The surface covered by this nanobody was made mostly of β-strands, with a few loop residues alongside, and it offered a mixture of charged side chains, nonpolar side chains and exposed backbone. It belonged to a gamma-butyrobetaine hydroxylase-like N-terminal domain-containing protein from Planctomycetota. All structures and outcomes described here came from computational prediction, and real binding may differ.

Target sequence: MPTADPTDIFEASPSELGITWKDGHRSVYSLHHLRISCPCATCNDLRGKYGPLVINRDTIRLKGVEPTGRYALQLLWNDGHQTGIYAWEFLREICSCPECAKKGAAKS

Starting nanobody: QVKLEESGGGLVQAGGSLRLSCAASGSVSIIKVMGWFRQAPGKEREFVADIEIATGNTYYADSVKGRFTIYRDNYKNTVYLQMNSLKPEDTAVYYCNAVNRRTLLAYWGQGTQVTVSS

Structure prediction before any mutation:
Amino acid sequence: MPTADPTDIFEASPSELGITWKDGHRSVYSLHHLRISCPCATCNDLRGKYGPLVINRDTIRLKGVEPTGRYALQLLWNDGHQTGIYAWEFLREICSCPECAKKGAAKS
Amino acid sequence: QVKLEESGGGLVQAGGSLRLSCAASGSVSIIKVMGWFRQAPGKEREFVADIEIATGNTYYADSVKGRFTIYRDNYKNTVYLQMNSLKPEDTAVYYCNAVNRRTLLAYWGQGTQVTVSS
Repeated sequence: MPTADPTDIFEASPSELGITWKDGHRSVYSLHHLRISCPCATCNDLRGKYGPLVINRDTIRLKGVEPTGRYALQLLWNDGHQTGIYAWEFLREICSCPECAKKGAAKS
Repeated sequence: QVKLEESGGGLVQAGGSLRLSCAASGSVSIIKVMGWFRQAPGKEREFVADIEIATGNTYYADSVKGRFTIYRDNYKNTVYLQMNSLKPEDTAVYYCNAVNRRTLLAYWGQGTQVTVSS
């Protein structure tokens, strides 16, 4: 079973966030992927009403990240959005690397 | 670990000015960005301004552009926020913020109260 225990968080590029996990797995997320996947109530409501979020790939950036308790990471976006609390388990589930994509529906 | 200490808050009349200071200590070489957020009672914390340490580039929220100026002292790991033409709507606790260049982790000060009376 893949673990959801992060060992490091790092800026992989200006448009990518990286996480290494206790089991040795390494995830790299495009910022666009993270932003459109935001799990907050507002974003869920928008997806329910209007379908997939529309976010500009070229301009979306992080202003920072903030651990929330021991279970999650809050992302502070340059568009002012900061209500997304990304559980570590959720971040592991949405990893889009080739290995994780093969395990099933990578679109979660 | 980075420690941030704010100062300079207080009570001022509308139209007045204040200057906030934030001094960073500890592992200051890791800081990518320093800046300010604010939080009024019952509202979400909102971005005010920041400055990239390596480049000196500054960024401002639309609500403060032209009234607030952020600048730094390279030798003291200190950032200043000059707040001019203050409005009652600027009343909030102002938090200094720093961001780690490698991890993007945010660090926060304890906050300093700014109160603008009409």

Residues are numbered sequentially along each chain, without an antibody numbering scheme. In the starting model, the binder's CDR3 formed backbone hydrogen bonds with target E11 and V65. Around it, binder K32, R45, D50 and R102 made salt bridges with target E11, E66, K63 and D8, respectively. Each round was compared with the working design, the best sequence up to that point.

## Round 1: R102N

R102N, in CDR3, was predicted to be severely damaging. The arginine had formed a salt bridge with target D8 while its backbone hydrogen-bonded to that of target E11. With asparagine, the binder could not be placed on the target with confidence. Asparagine can offer the same backbone bond, but it is shorter and uncharged, so loss of the pairing with D8 was the likely cause. R102 was kept.

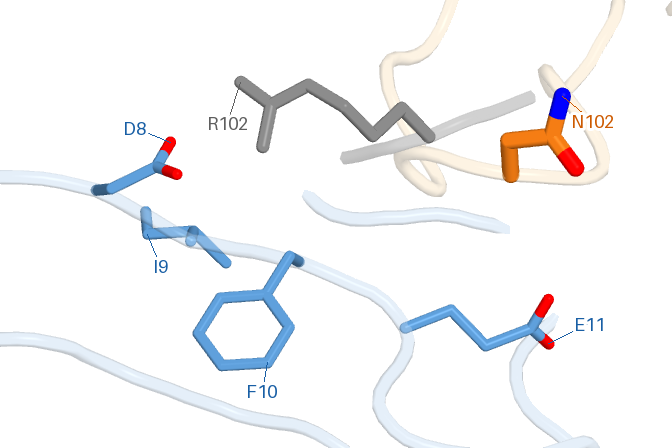
R102N beside target D8, I9, F10 and E11, with the old side chain in gray, the new one in orange and target residues in blue. The close-ups each come from a single predicted structure, whose polar contacts are dashed; a bond that most other predictions lack is treated as absent in the text.

## Round 2: R101Y

Computed binding went down sharply with R101Y, one position earlier in CDR3. R101 had only grazed target E11, yet the tyrosine variant had no reliable binding geometry and was discarded. So slight a contact did not explain the result, although the arginine may have supported the loop's shape or supplied useful charge near an acidic patch.

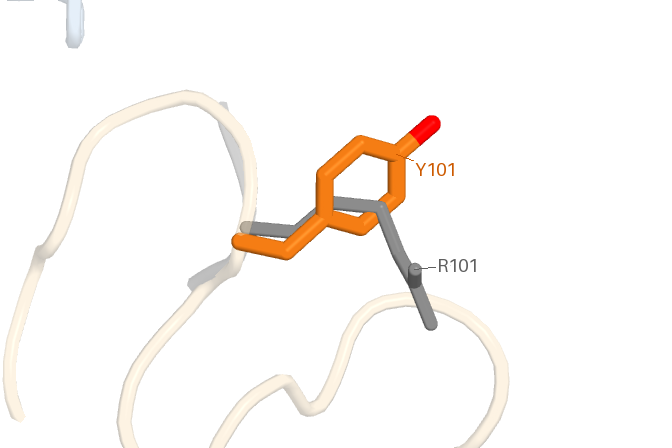
R101Y, with no target residue close enough to be drawn.

## Round 3: R102G

R102G was expected to hurt badly. Glycine removed the side chain that had reached target D8, and the model no longer settled on a convincing complex. It may also have loosened the backbone that paired with target E11. Since asparagine had fared similarly, the simplest reading was that the position needed its long, positive side chain, and arginine stayed.

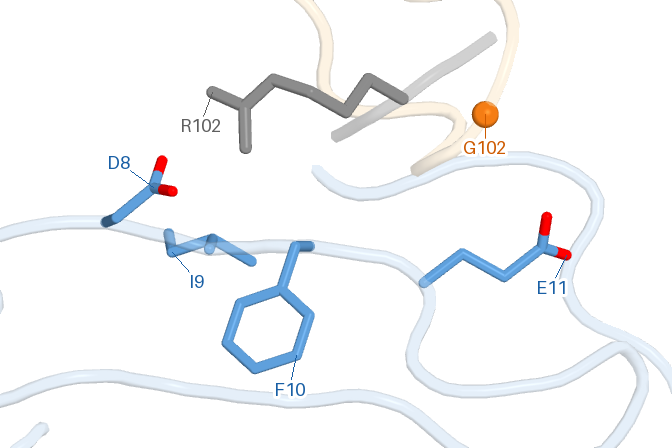
R102G with target D8, I9, F10 and E11.

## Round 4: K32H

In CDR1, K32H was predicted to be strongly deleterious. The lysine had made a salt bridge with target E11, whereas the histidine variant's placement was uncertain. Histidine has less reach and is mostly uncharged at neutral pH, which probably made it a poor partner for the glutamate. The working design retained K32.

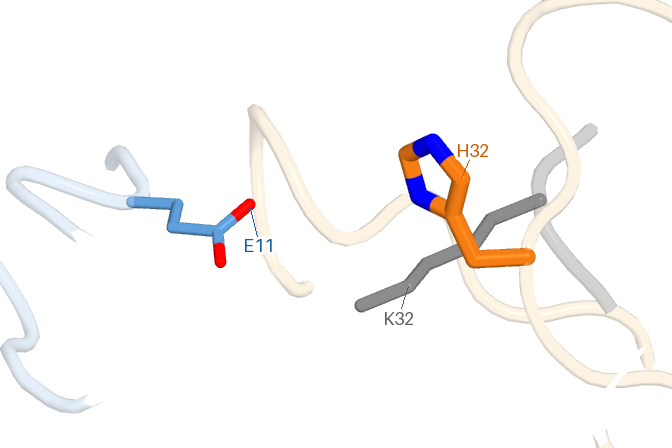
K32H and target E11.

## Round 5: L105Q

L105Q sent computed binding steeply down. This CDR3 leucine had rested against target V65 and P67, and no dependable arrangement emerged once it was replaced. Glutamine is comparable in size, but its amide is costly to withdraw from water without hydrogen-bonding partners, which these nonpolar side chains could not supply. That mismatch was a plausible cause, and the substitution was dropped.

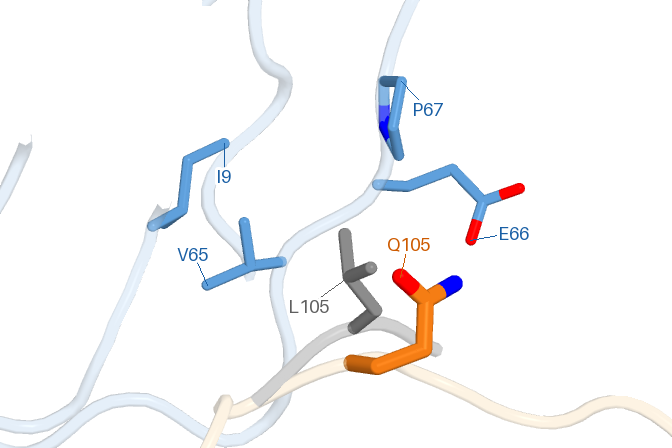
L105Q among target I9, V65, E66 and P67.

## Round 6: Y59F

Y59F, in CDR2, was expected to hurt. The tyrosine had made only glancing contact with target K63, and the phenylalanine variant could not be positioned confidently. The contacts gave little explanation, but the residues differ only by a hydroxyl group, which suggested that polarity was useful at this edge of the interface. The change was not adopted.

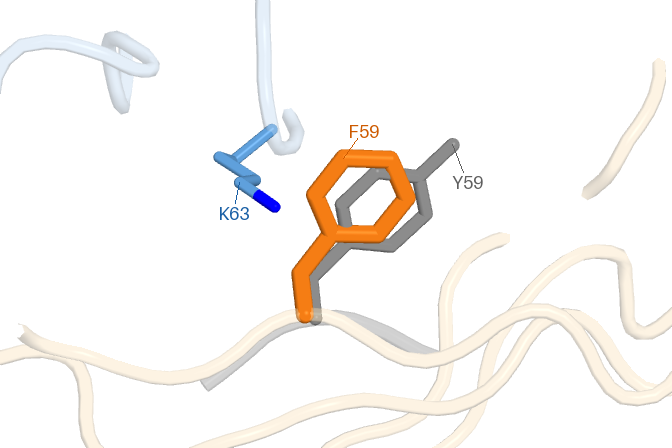
Y59F near target K63.

## Round 7: T103S

Computed binding went down with T103S. The CDR3 threonine had lain against target I9, while serine left the complex poorly defined. Serine keeps the hydroxyl but lacks the methyl group, so it may have lost both nonpolar contact and the preference for an extended backbone that comes with β-branching. Threonine remained in place.

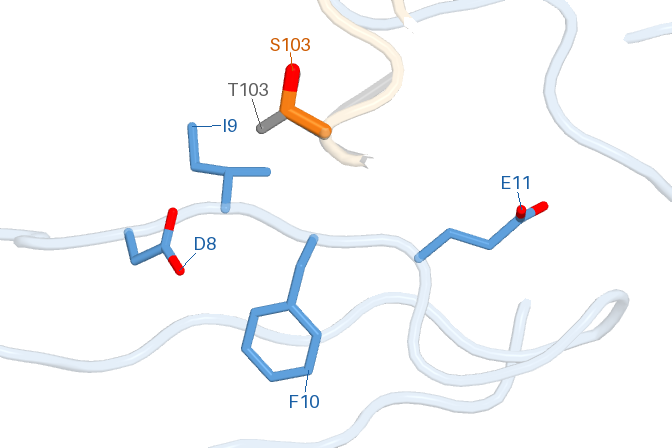
T103S alongside target D8, I9, F10 and E11.

## Round 8: V33T

The CDR1 substitution V33T was predicted to be beneficial. Neither valine nor threonine made a persistent contact with the target, so direct interactions did not account for the gain. Threonine preserves valine's shape while exchanging a methyl for a hydroxyl, and it might have acted indirectly, perhaps on the binder's neighbouring K32. V33T entered the working design.

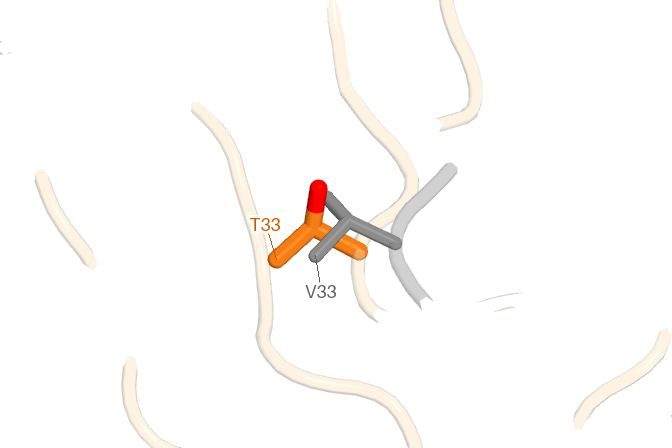
V33T, with no target residue near enough to be shown.

## Round 9: T103Y+L104Y

Together, T103Y+L104Y were predicted to be highly damaging. Binder T103 had touched target I9, and binder L104 had nestled among target E11, L62 and V65 while pairing its backbone with V65. The double variant yielded no trustworthy complex and was set aside. Adjacent aromatic rings may have been too bulky to let the backbones meet, but the effect could not be assigned to either substitution alone.

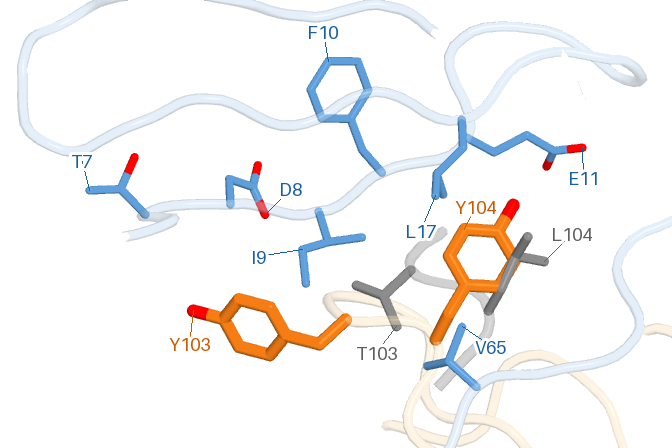
T103Y+L104Y with target residues including I9, E11, L17 and V65.

## Round 10: V99H

With V99H, computed binding went far down. The valine, early in CDR3, had sat against target G64, and the histidine variant lacked a well-defined position on the target. Because glycine has no side chain, this contact lay close to the target's backbone, where a larger, polar ring was probably hard to accommodate. V99 was retained.

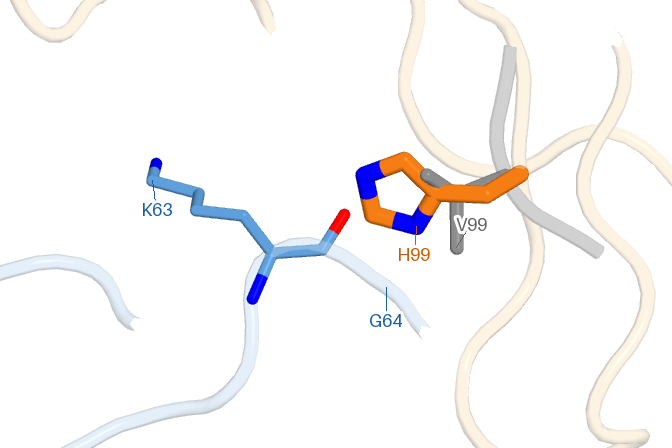
V99H laid onto the earlier design's pose, with target K63 and G64.

## Round 11: L104I

L104I was predicted to be deleterious. Isoleucine preserved the leucine's contacts with target E11, L62 and V65, including the backbone hydrogen bond to V65, and it also reached target L17. Elsewhere, however, binder V99 lost its contact with target G64. Branching closer to the backbone may have shifted the way CDR3 lay on the strand, so that a local gain came with a poorer overall fit. Leucine stayed.

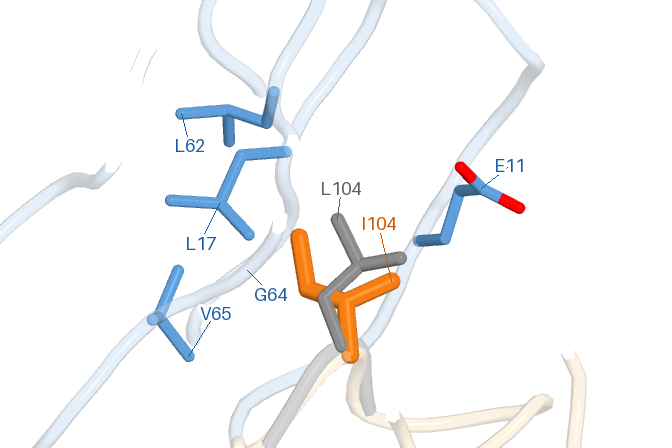
L104I among target E11, L17, L62, G64 and V65.

## Round 12: I31L+T33D

The CDR1 pair I31L+T33D was expected to hurt greatly. Neither original residue had been in steady contact with the target, and the variant could not be reliably placed, so the contacts offered no explanation. A new negative charge beside binder K32 might have disturbed its salt bridge with target E11, or the leucine might have altered the loop. The working design kept I31 and T33.

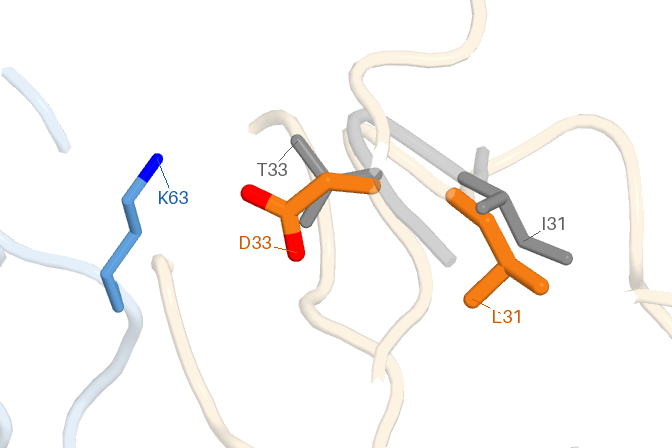
I31L+T33D with target K63.

## Round 13: T103I

T103I drove computed binding down by a wide margin. Isoleucine could in principle have extended the threonine's contact with target I9, but no convincing complex was obtained. Serine had kept the hydroxyl without the branch, and isoleucine kept the branch without the hydroxyl. Both results suggested that the site favored threonine's combination of modest size, branching and polarity, and it was again retained.

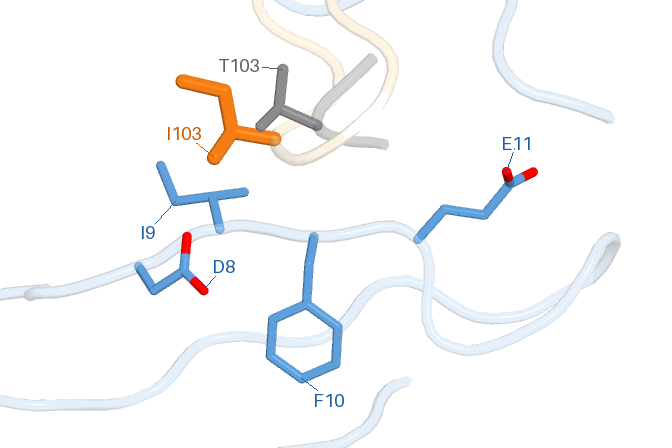
T103I beside target D8, I9, F10 and E11.

## Round 14: A106M

A106M, late in CDR3, was predicted to be advantageous. Alanine had contributed only a backbone hydrogen bond with target V65. Methionine kept that bond and laid its side chain against target G64 and L76, probably covering nonpolar surface beyond alanine's reach. This apparently outweighed the accompanying losses: a hydrogen bond from binder R45 to target Q82, and the packing of binder D50 and V99 against target K63 and G64, respectively. A106M joined V33T in the working design.

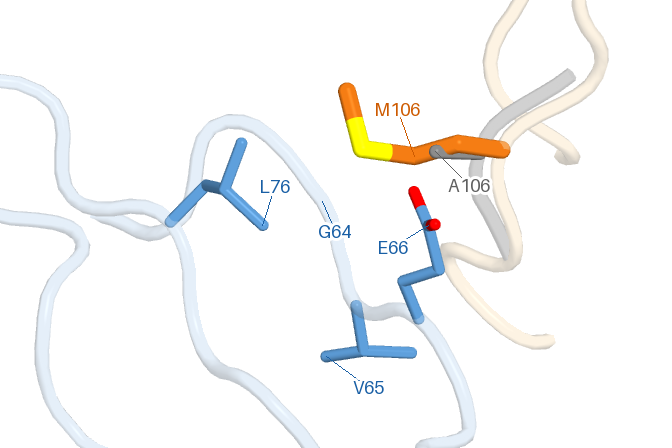
A106M with target G64, V65, E66 and L76.

## Round 15: L105I

L105I was predicted to be neutral. Leucine had touched target V65 and P67, whereas isoleucine touched only P67. Set beside the glutamine result, this suggested that nonpolar character mattered more here than exact shape, in contrast to binder position 104, where the same exchange had been unfavorable. With no clear gain, the working design kept L105.

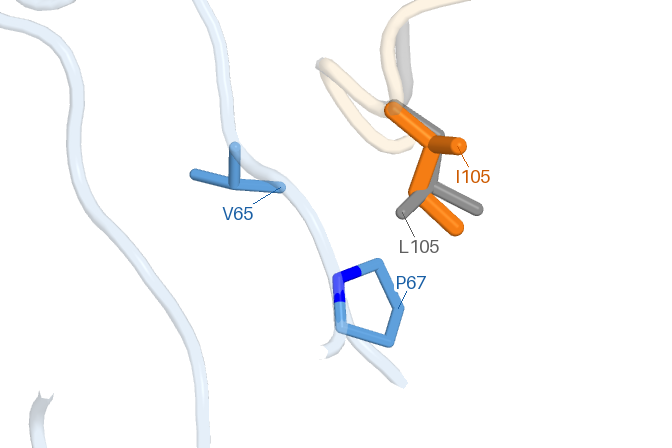
L105I next to target V65 and P67.

## Round 16: A54S+Y59S

Computed binding went up with A54S+Y59S, both in CDR2. Binder position 54 had no lasting target contact before or after, and serine at 59 only brushed target K63, as tyrosine had. The contacts therefore did not explain the gain, and neither substitution could be credited alone. A preference for a hydroxyl at 59 would fit both this result and Y59F, but it remained a conjecture. Both serines were carried forward.

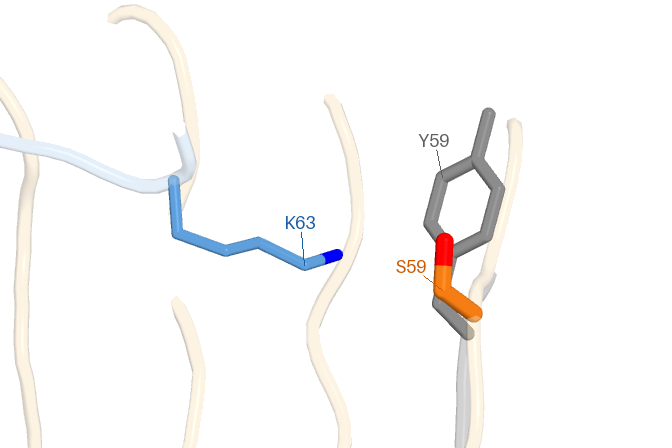
Y59S near target K63.

## The resulting design

The best design overall carried V33T+A54S+Y59S+A106M. Its predicted binding was far better than that of the starting nanobody, and its interface was modelled with confidence.

Final nanobody: QVKLEESGGGLVQAGGSLRLSCAASGSVSIIKTMGWFRQAPGKEREFVADIEISTGNTSYADSVKGRFTIYRDNYKNTVYLQMNSLKPEDTAVYYCNAVNRRTLLMYWGQGTQVTVSS

The original salt bridges and CDR3 backbone pairing were all present. From the binder's framework, F37 joined M106 against target L76, F47 rested on target K63, W108 hydrogen-bonded to target E66, and R45 had a backbone hydrogen bond with target Q82.

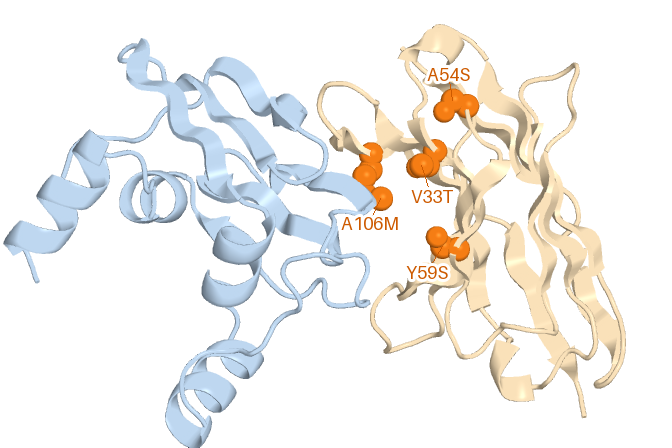
The whole final complex, with the target in pale blue, the binder in pale orange and side chains that differ from the start as orange spheres.

## What the target wants from a binder

The predictions favored a CDR3 that paired its backbone with target E11 and V65 through binder positions 102, 104 and 106. Along that stretch they preferred arginine at 102 facing target D8, threonine at 103, leucine at 104, leucine or isoleucine at 105 against target P67, and methionine at 106 reaching target L76. They also favored lysine at binder position 32 opposite target E11, a compact valine at 99 and arginine at 101. The salt bridges from binder R45 and D50 persisted, but were never tested by substitution.

The changes to avoid, by the same predictions, were removing positive charge near target D8 and E11, putting a polar side chain at binder position 105, and adding bulk at 99 or across 103 and 104. Small hydroxyl-bearing residues were favored outside the main contacts, at binder position 33 and jointly at 54 and 59, for reasons the modelled contacts did not reveal.